User: Which surface of the DUF7768 domain-containing protein from Helicobacter does this nanobody cover?

Target: MIVFVCSPYLAVLQGRRKQKEALKQVYAYARAGSKAVKDMGYTPLSPVLCFRDVFNESIERDRALLGSSYLLRVSQGIMIVNTPYNKYSHGMKKEIELAKQLGLSIYECEYKE

Starting nanobody: EVQLVESGGGVVQPGRSLRLSCAASGFDFSGYRMSWVRQAPGKGLEWIGDIFHEENKDYNPSLKSLVTISRDDSTNTLYLQMNSLRAEDTAIYYCAKSSPYNPEVLDLWGKGTLVTVSS

Backbone model:
Amino acid sequence: MIVFVCSPYLAVLQGRRKQKEALKQVYAYARAGSKAVKDMGYTPLSPVLCFRDVFNESIERDRALLGSSYLLRVSQGIMIVNTPYNKYSHGMKKEIELAKQLGLSIYECEYKE
Amino acid sequence: EVQLVESGGGVVQPGRSLRLSCAASGFDFSGYRMSWVRQAPGKGLEWIGDIFHEENKDYNPSLKSLVTISRDDSTNTLYLQMNSLRAEDTAIYYCAKSSPYNPEVLDLWGKGTLVTVSS
């Protein structure tokens, strides 16, 4: 079973102000969600980790978003990483909405510092 | 069109308070960190502070006790409250938007509003 890892990106960048520190947190959230999926016995699929150092998000965001939608469509579940940034993340809202439309199994995990 | 428009500047006596507004249009205001920056005559830019939401603000330590930044996402408006104004607070005050992928970079600026503190 492939479980898509849903975690914040832009909202973390805007919320932490320092790009380098914000990116560390972005990747930490994605890894935590992926580990939670692995610990359930499923296969994690994180667009954040898959596209790290592959897309330049500054100039290729539309393609990264399209790629994320393809990854979601091949998944059977979605793992939502609960963070302080979720309510400010438009990308996560769209991914969760699409997951519901596709009838994916919905899981959640908490991020522990 | 994508723009930021500051207002509320003018001549004010020392010791008084003043609230500046910044009206945003043409972009998703609630999704971006917003900043206030000022420039006194003949001086460089001085960062005042910024806000993502009410529990996520930062201030220039030298100004923290004198200013309050707030925002109203329902009206796409950024605010700067300044108290106990001094002559050295005379400046052009700008609002600015963080870039999407590098929040340390301000990629959209207003034209500024002039505040003159004079007796």
């Amino acid at each position: 079973m492939i479980v898509f890892v849903c975690s914040p990106y832009l909202a973390v960048l805007q919320g932490r102000r320092k790009q380098k520190e914000a990116l560390k947190q972005v990747y930490a959230y994605a890894r935590a969600g992926s580990k939670a999926v692995k610990d359930m016995g499923y296969t994690p699929l994180s667009p954040v980790l898959c596209f790290r150092d592959v897309f330049n998000e500054s100039i290729e965001r539309d393609r990264a978003l399209l790629g994320s939608s393809y990854l979601l469509r091949v998944s059977q579940g979605i793992m939502i990483v609960n963070t302080p940034y979720n309510k400010y993340s438009h990308g996560m809202k769209k991914e969760i909405e699409l997951a519901k439309q596709l009838g994916l199994s919905i899981y959640e995990c908490e991020y522990k510092e | 069109e994508v723009q930021l428009v500051e207002s509320g500047g003018g001549v004010v006596q020392p010791g008084r308070s003043l609230r500046l507004s910044c009206a945003a249009s043409g972009f998703d205001f609630s999704g971006y960190r917003m900043s206030w920056v000022r420039q006194a005559p003949g001086k460089g830019l001085e960062w005042i502070g910024d806000i993502f939401h009410e529990e996520n603000k930062d201030y220039n330590p030298s100004l923290k006790s004198l200013v309050t930044i707030s925002r109203d996402d329902s009206t796409n408006t950024l605010y700067l409250q300044m108290n106990s104004l001094r002559a050295e607070d005379t400046a052009i005050y700008y609002c600015a938007k963080s870039s999407p992928y590098n929040p340390e970079v301000l990629d959209l600026w207003g034209k500024g509003t002039l505040v003159t503190v004079s007796s």

Advisor: It covers the target's helix and loop residues from L10 to Q19, a patch around S58 and R61, and another around Y88 and H90. Numbering is sequential along each chain and follows no antibody scheme. However plausible, the structures and binding effects described here are predictions, with no measurement behind them.

User: The starting design is the current lead, and the backbone of its S99, in CDR3, hydrogen-bonds to target Q14. Would S to F at position 99 make binding weaker or stronger?

Advisor: Much weaker, the prediction says. No reliable binding arrangement emerges. Since the original contact uses the backbone, the trouble may be fitting a bulky ring within the binder's own loop.

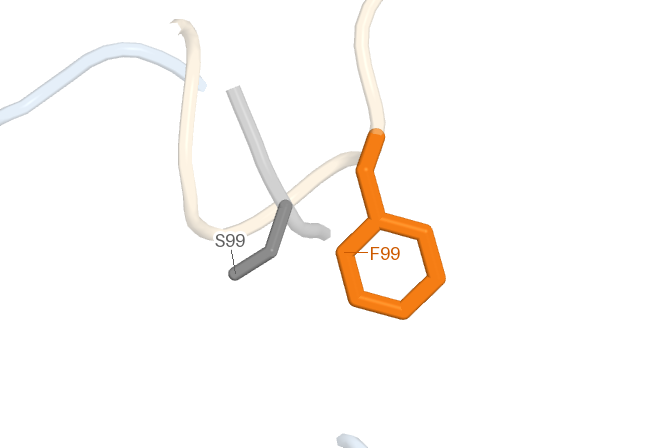
S to F at position 99, old side chain gray and new orange, with no target residue (blue in other close-ups) near enough to draw. Dashes in these pictures mark polar contacts in a single prediction; the discussion ignores those that don't recur across predictions.

User: N102 in CDR3 rests against target Q19. How does N to S at position 102 fare against the current lead?

Advisor: It is predicted to fare about equally and is not kept. Serine only grazes target Q19, while binder Y101 gains a hydrogen bond to target E57. The asparagine's packing seems dispensable.

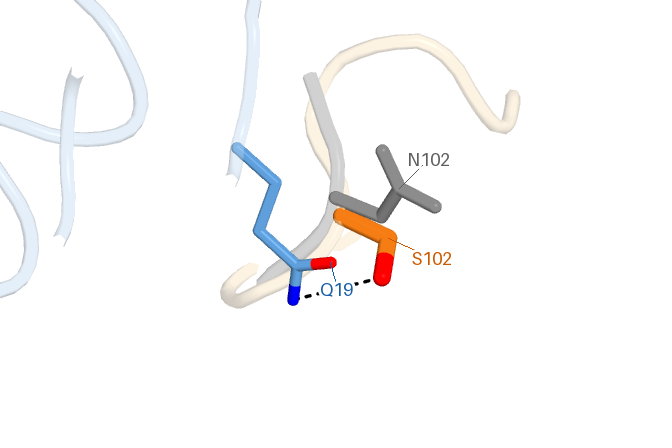
N to S at position 102, beside target Q19.

User: D50 in CDR2 forms a salt bridge with target R17. Does D to K at position 50 undermine what the current lead does well?

Advisor: Yes, severely, as modelled. The candidate cannot be placed on the target with confidence. Lysine puts a positive charge beside the arginine, probably turning attraction into repulsion.

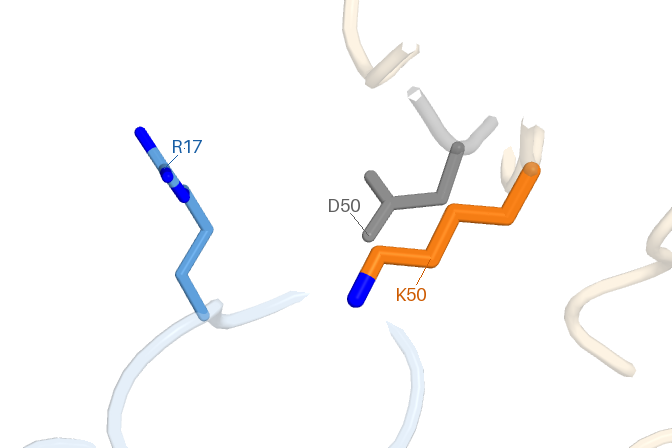
D to K at position 50, beside target R17.

User: P103 in CDR3 lies against target L13 and R17. Would the nanobody bind better or worse after P to W at position 103?

Advisor: Worse, according to the prediction. Tryptophan presses against target R16 and R17 and hydrogen-bonds to their backbones, but binder D50 loses its salt bridge to that R17. The large ring probably disturbs a charge pair worth more than the added contacts.

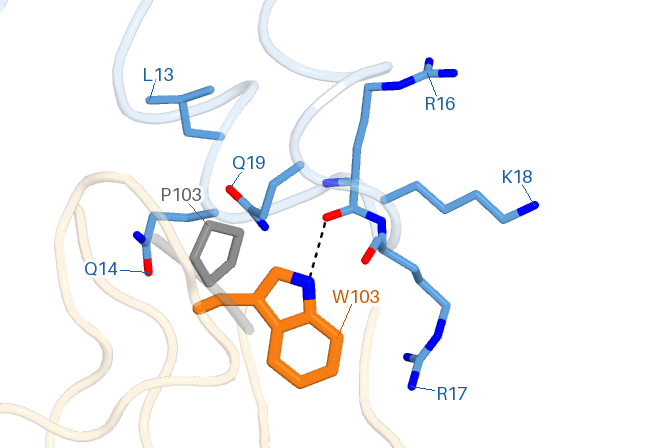
P to W at position 103, with target L13, R16 and R17 among its neighbours.

User: R33 in CDR1 leans on target R17 and hydrogen-bonds with target Q14, using both its own backbone and the glutamine's. Would R to W at position 33 weaken or strengthen binding?

Advisor: It is expected to weaken it greatly. No convincing complex forms in the prediction. A rigid ring probably cannot reproduce the way arginine's long, flexible side chain reaches the target backbone.

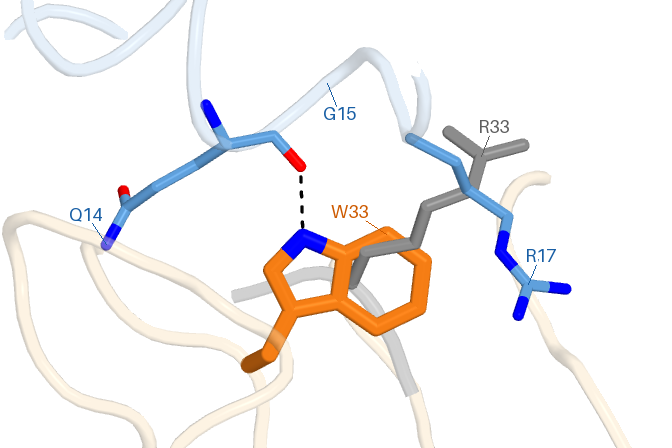
R to W at position 33, with target Q14, G15 and R17.

User: Back to binder S99 and its backbone bond to target Q14: how does S to N at position 99 compare with the current lead?

Advisor: Predicted binding is about equal, so serine stays. The backbone bond survives. Taken with the phenylalanine result, this suggests the position accepts a modest polar side chain but has trouble with a large aromatic one.

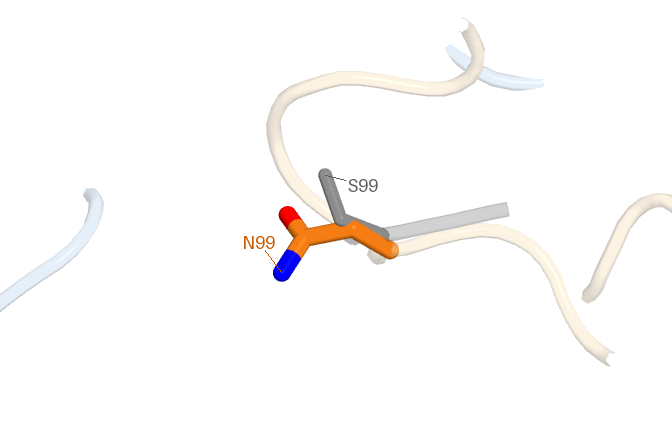
S to N at position 99, with no target residue close enough to draw.

User: Binder P103 touches target L13 and R17. Does P to D at position 103 undermine the current lead?

Advisor: Yes, the computed binding is far worse, and no dependable placement is found. An acid near arginine might look attractive, but a charge beside the target's leucine and backbone carbonyls may lose water without gaining a suitable partner.

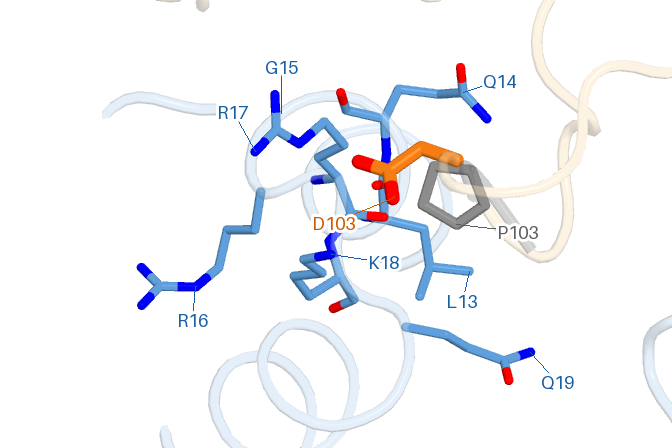
P to D at position 103, laid onto the current lead's pose near target L13 and R17.

User: D28 in CDR1 touches target H90 and hydrogen-bonds to it. Is binding better or worse after D to T at position 28?

Advisor: Neither; it is predicted to be similar, and the mutation is not carried forward. Threonine still touches target H90 but loses the hydrogen bond, which suggests that this bond contributes little.

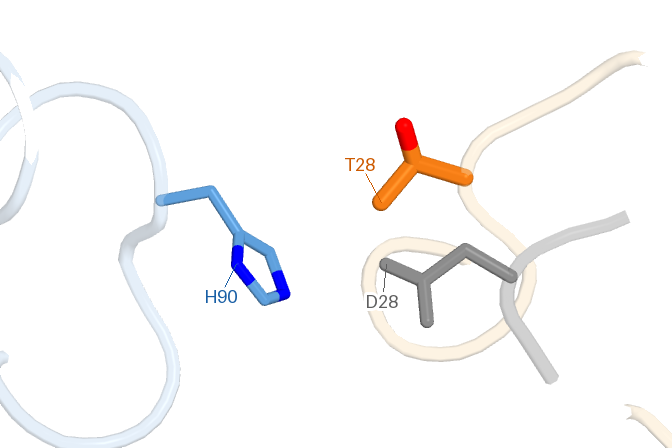
D to T at position 28, beside target H90.

User: Binder R33, again, bonds to target Q14 and lies along target R17. Would R to Q at position 33 give weaker or stronger binding?

Advisor: Far weaker, by the prediction, with no trustworthy bound structure. Glutamine is flexible and can donate hydrogen bonds, so those qualities alone seem insufficient. It may lack the reach or the charged tip of arginine.

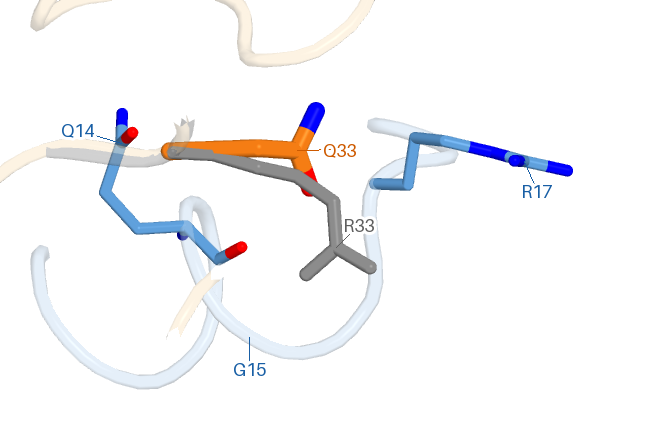
R to Q at position 33, overlaid on the current lead's pose with target Q14, G15 and R17.

User: Given that same arginine's contact with positively charged target R17, how does R to E at position 33 fare?

Advisor: It fares far worse in the prediction, again without a credible complex. Offering target R17 an opposite charge does not make up for the change. With tryptophan, glutamine and glutamate all poor, arginine's particular fit against target Q14 probably matters more.

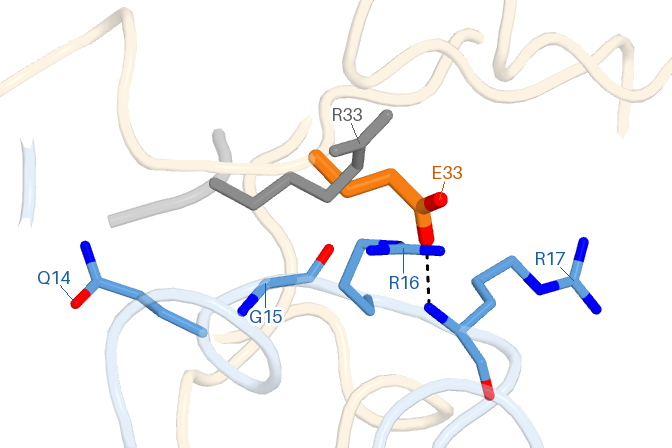
R to E at position 33, with target Q14 through R17.

User: F52 in CDR2 sits against target Q14, G15 and Y88. Does F to T at position 52 undercut the current lead?

Advisor: Yes, predicted binding falls sharply, and the nanobody's position becomes uncertain. Glycine leaves the target backbone exposed to a flat ring, and threonine is probably too small to cover it while also reaching target Y88.

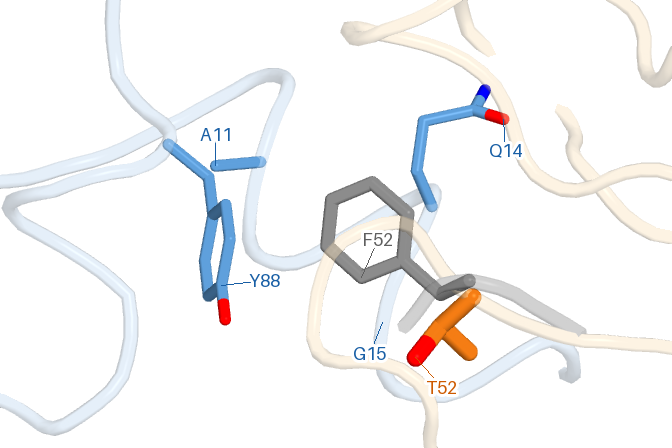
F to T at position 52, laid onto the current lead's pose with target A11, Q14, G15 and Y88.

User: Y101 in CDR3 contacts target L10, E57, S58 and R61. It hydrogen-bonds to target R61 and the E57 backbone, and its own backbone bonds to target Q19. Is binding better or worse after Y to D at position 101?

Advisor: Better, as predicted here, and this candidate becomes the current lead. Aspartate keeps the backbone bond to target Q19 and trades the other contacts for packing against target I59, while binder P100 now meets target S58. The smaller residue may let the loop settle more comfortably, and its charge may suit this fairly basic surface.

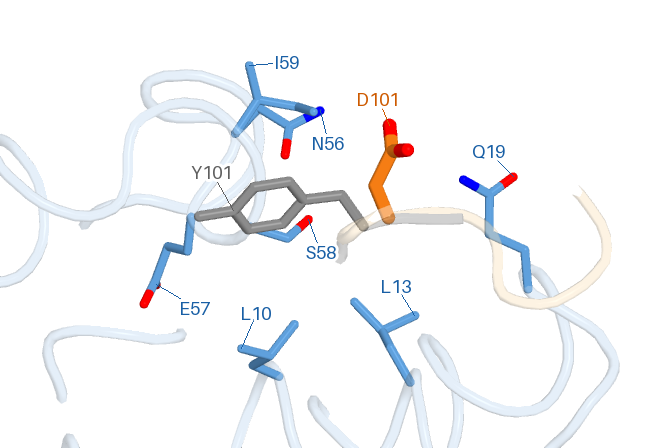
Y to D at position 101, with target residues including L10, Q19, S58 and I59.

User: G31 in CDR1 only brushes target L10 and Q14. Would G to Q at position 31 bind more weakly or more strongly than the new lead?

Advisor: More strongly, the prediction indicates, so it joins D101 in the current lead. Glutamine rests on target H90 and hydrogen-bonds to it and to the backbones of target Y88 and H90. The backbone of binder P100 also gains a bond to target S58. The likely benefit is reaching polar groups that glycine leaves unused.

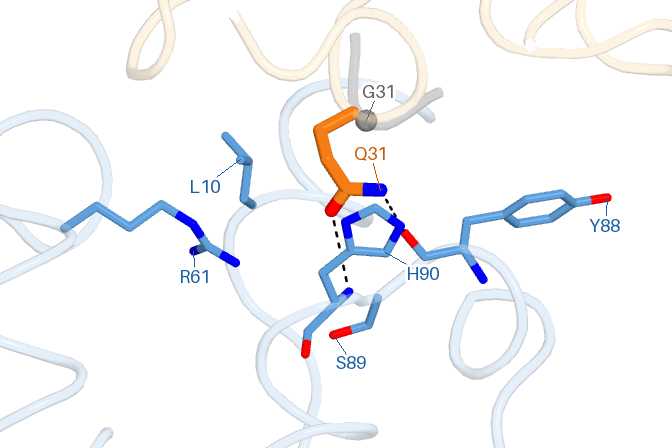
G to Q at position 31, with target residues including Y88, S89 and H90.

User: Binder P103 still lies against target L13 and R17. Does P to A at position 103 undermine the current lead's strengths?

Advisor: No, it is predicted to build on them, and this candidate takes the lead. Alanine keeps the contact with target R17 but gives up target L13. Binder E104 now packs against that arginine, and the backbone bond to target S58 passes from binder P100 to D101. Alanine may relax the loop while staying small and uncharged, unlike tryptophan or aspartate.

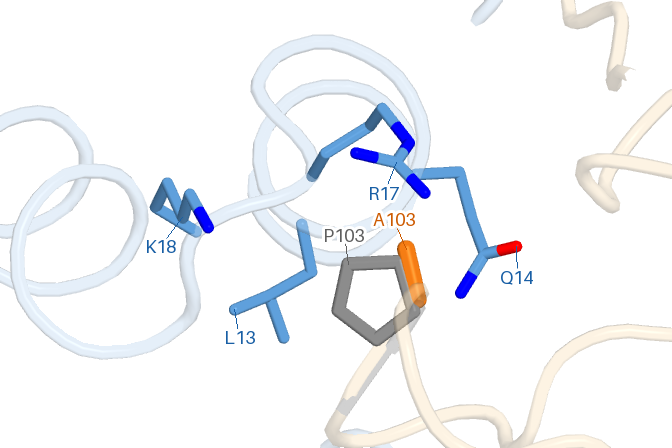
P to A at position 103, with target L13, Q14, R17 and K18.

User: P100 in CDR3 nestles against target S58 and I59, and its backbone bonds to target Q14. Would binding be better or worse after P to L at position 100?

Advisor: Much worse, as computed, so proline stays. Leucine keeps the backbone bond but packs against target L10 instead. Binder Y32 loses its contact with that residue, and binder Q31 loses its bonds to the target Y88 and H90 backbones, although binder N56 gains contact with target G15. Leucine seems to crowd CDR1 out of place.

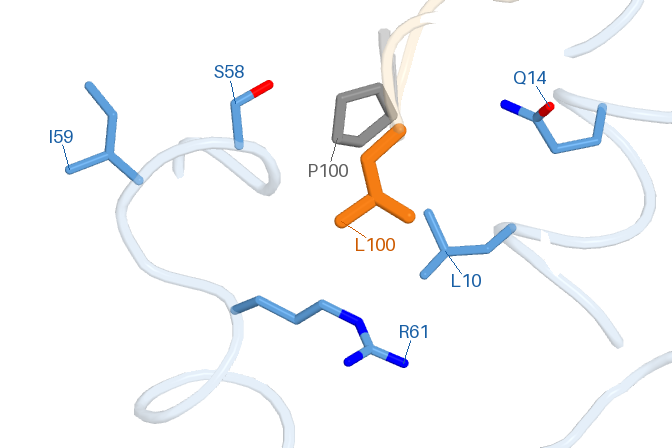
P to L at position 100, with target L10, Q14, S58, I59 and R61.

User: Binder D101 touches target I59, and its backbone bonds to target Q19 and S58. Would D to Y at position 101 now weaken or strengthen binding?

Advisor: It is expected to weaken it, so aspartate is retained. Tyrosine keeps only the bond to target Q19, without recovering its original contacts, and binder P100 loses its packing against target S58. This supports the idea that the ring hinders the loop's fit.

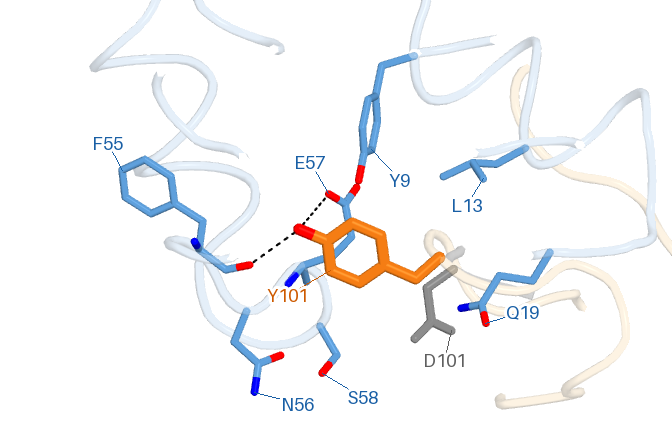
D to Y at position 101, with target residues including L13, Q19, E57 and S58.

User: Which design comes out best overall?

Advisor: The one combining Y to D at position 101, G to Q at position 31 and P to A at position 103. It is predicted to bind far better than the starting nanobody, with a confidently modelled interface.

Final sequence: EVQLVESGGGVVQPGRSLRLSCAASGFDFSQYRMSWVRQAPGKGLEWIGDIFHEENKDYNPSLKSLVTISRDDSTNTLYLQMNSLRAEDTAIYYCAKSSPDNAEVLDLWGKGTLVTVSS

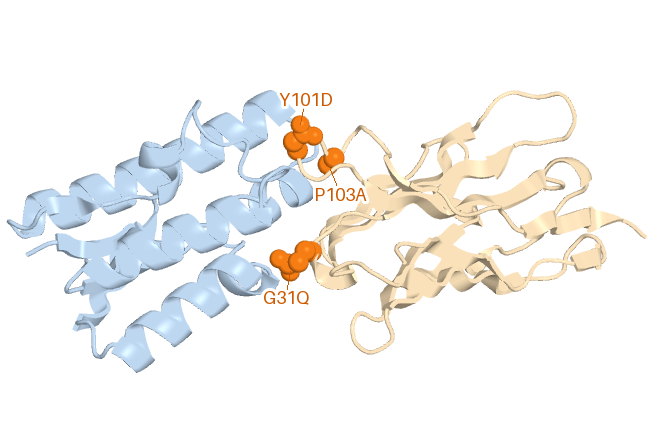
The whole final complex, target pale blue and binder pale orange, with side chains that differ from the start as orange spheres.

User: What does this target want from a binder?

Advisor: The predictions favor a core built around target Q14, G15 and R17. On the binder, that means arginine at 33, an aromatic ring at 52 reaching target Y88, and an acid at 50. Binder D58 and E104 also form salt bridges with target R17 in the final model, though no candidate varies them.

Around that core, they favor glutamine at binder position 31 for hydrogen bonds to target Y88 and H90, and compact side chains in CDR3: serine or asparagine at 99, proline at 100, aspartate at 101 and alanine at 103. That loop bonds largely through its backbone, so its shape probably counts for more than side-chain size. Threonine at 28 and serine at 102 appear tolerated.

They disfavor bulky replacements at binder positions 99, 100, 101 and 103, a positive charge at 50, an acid at 103, and giving up the binder's R33 or the ring of F52.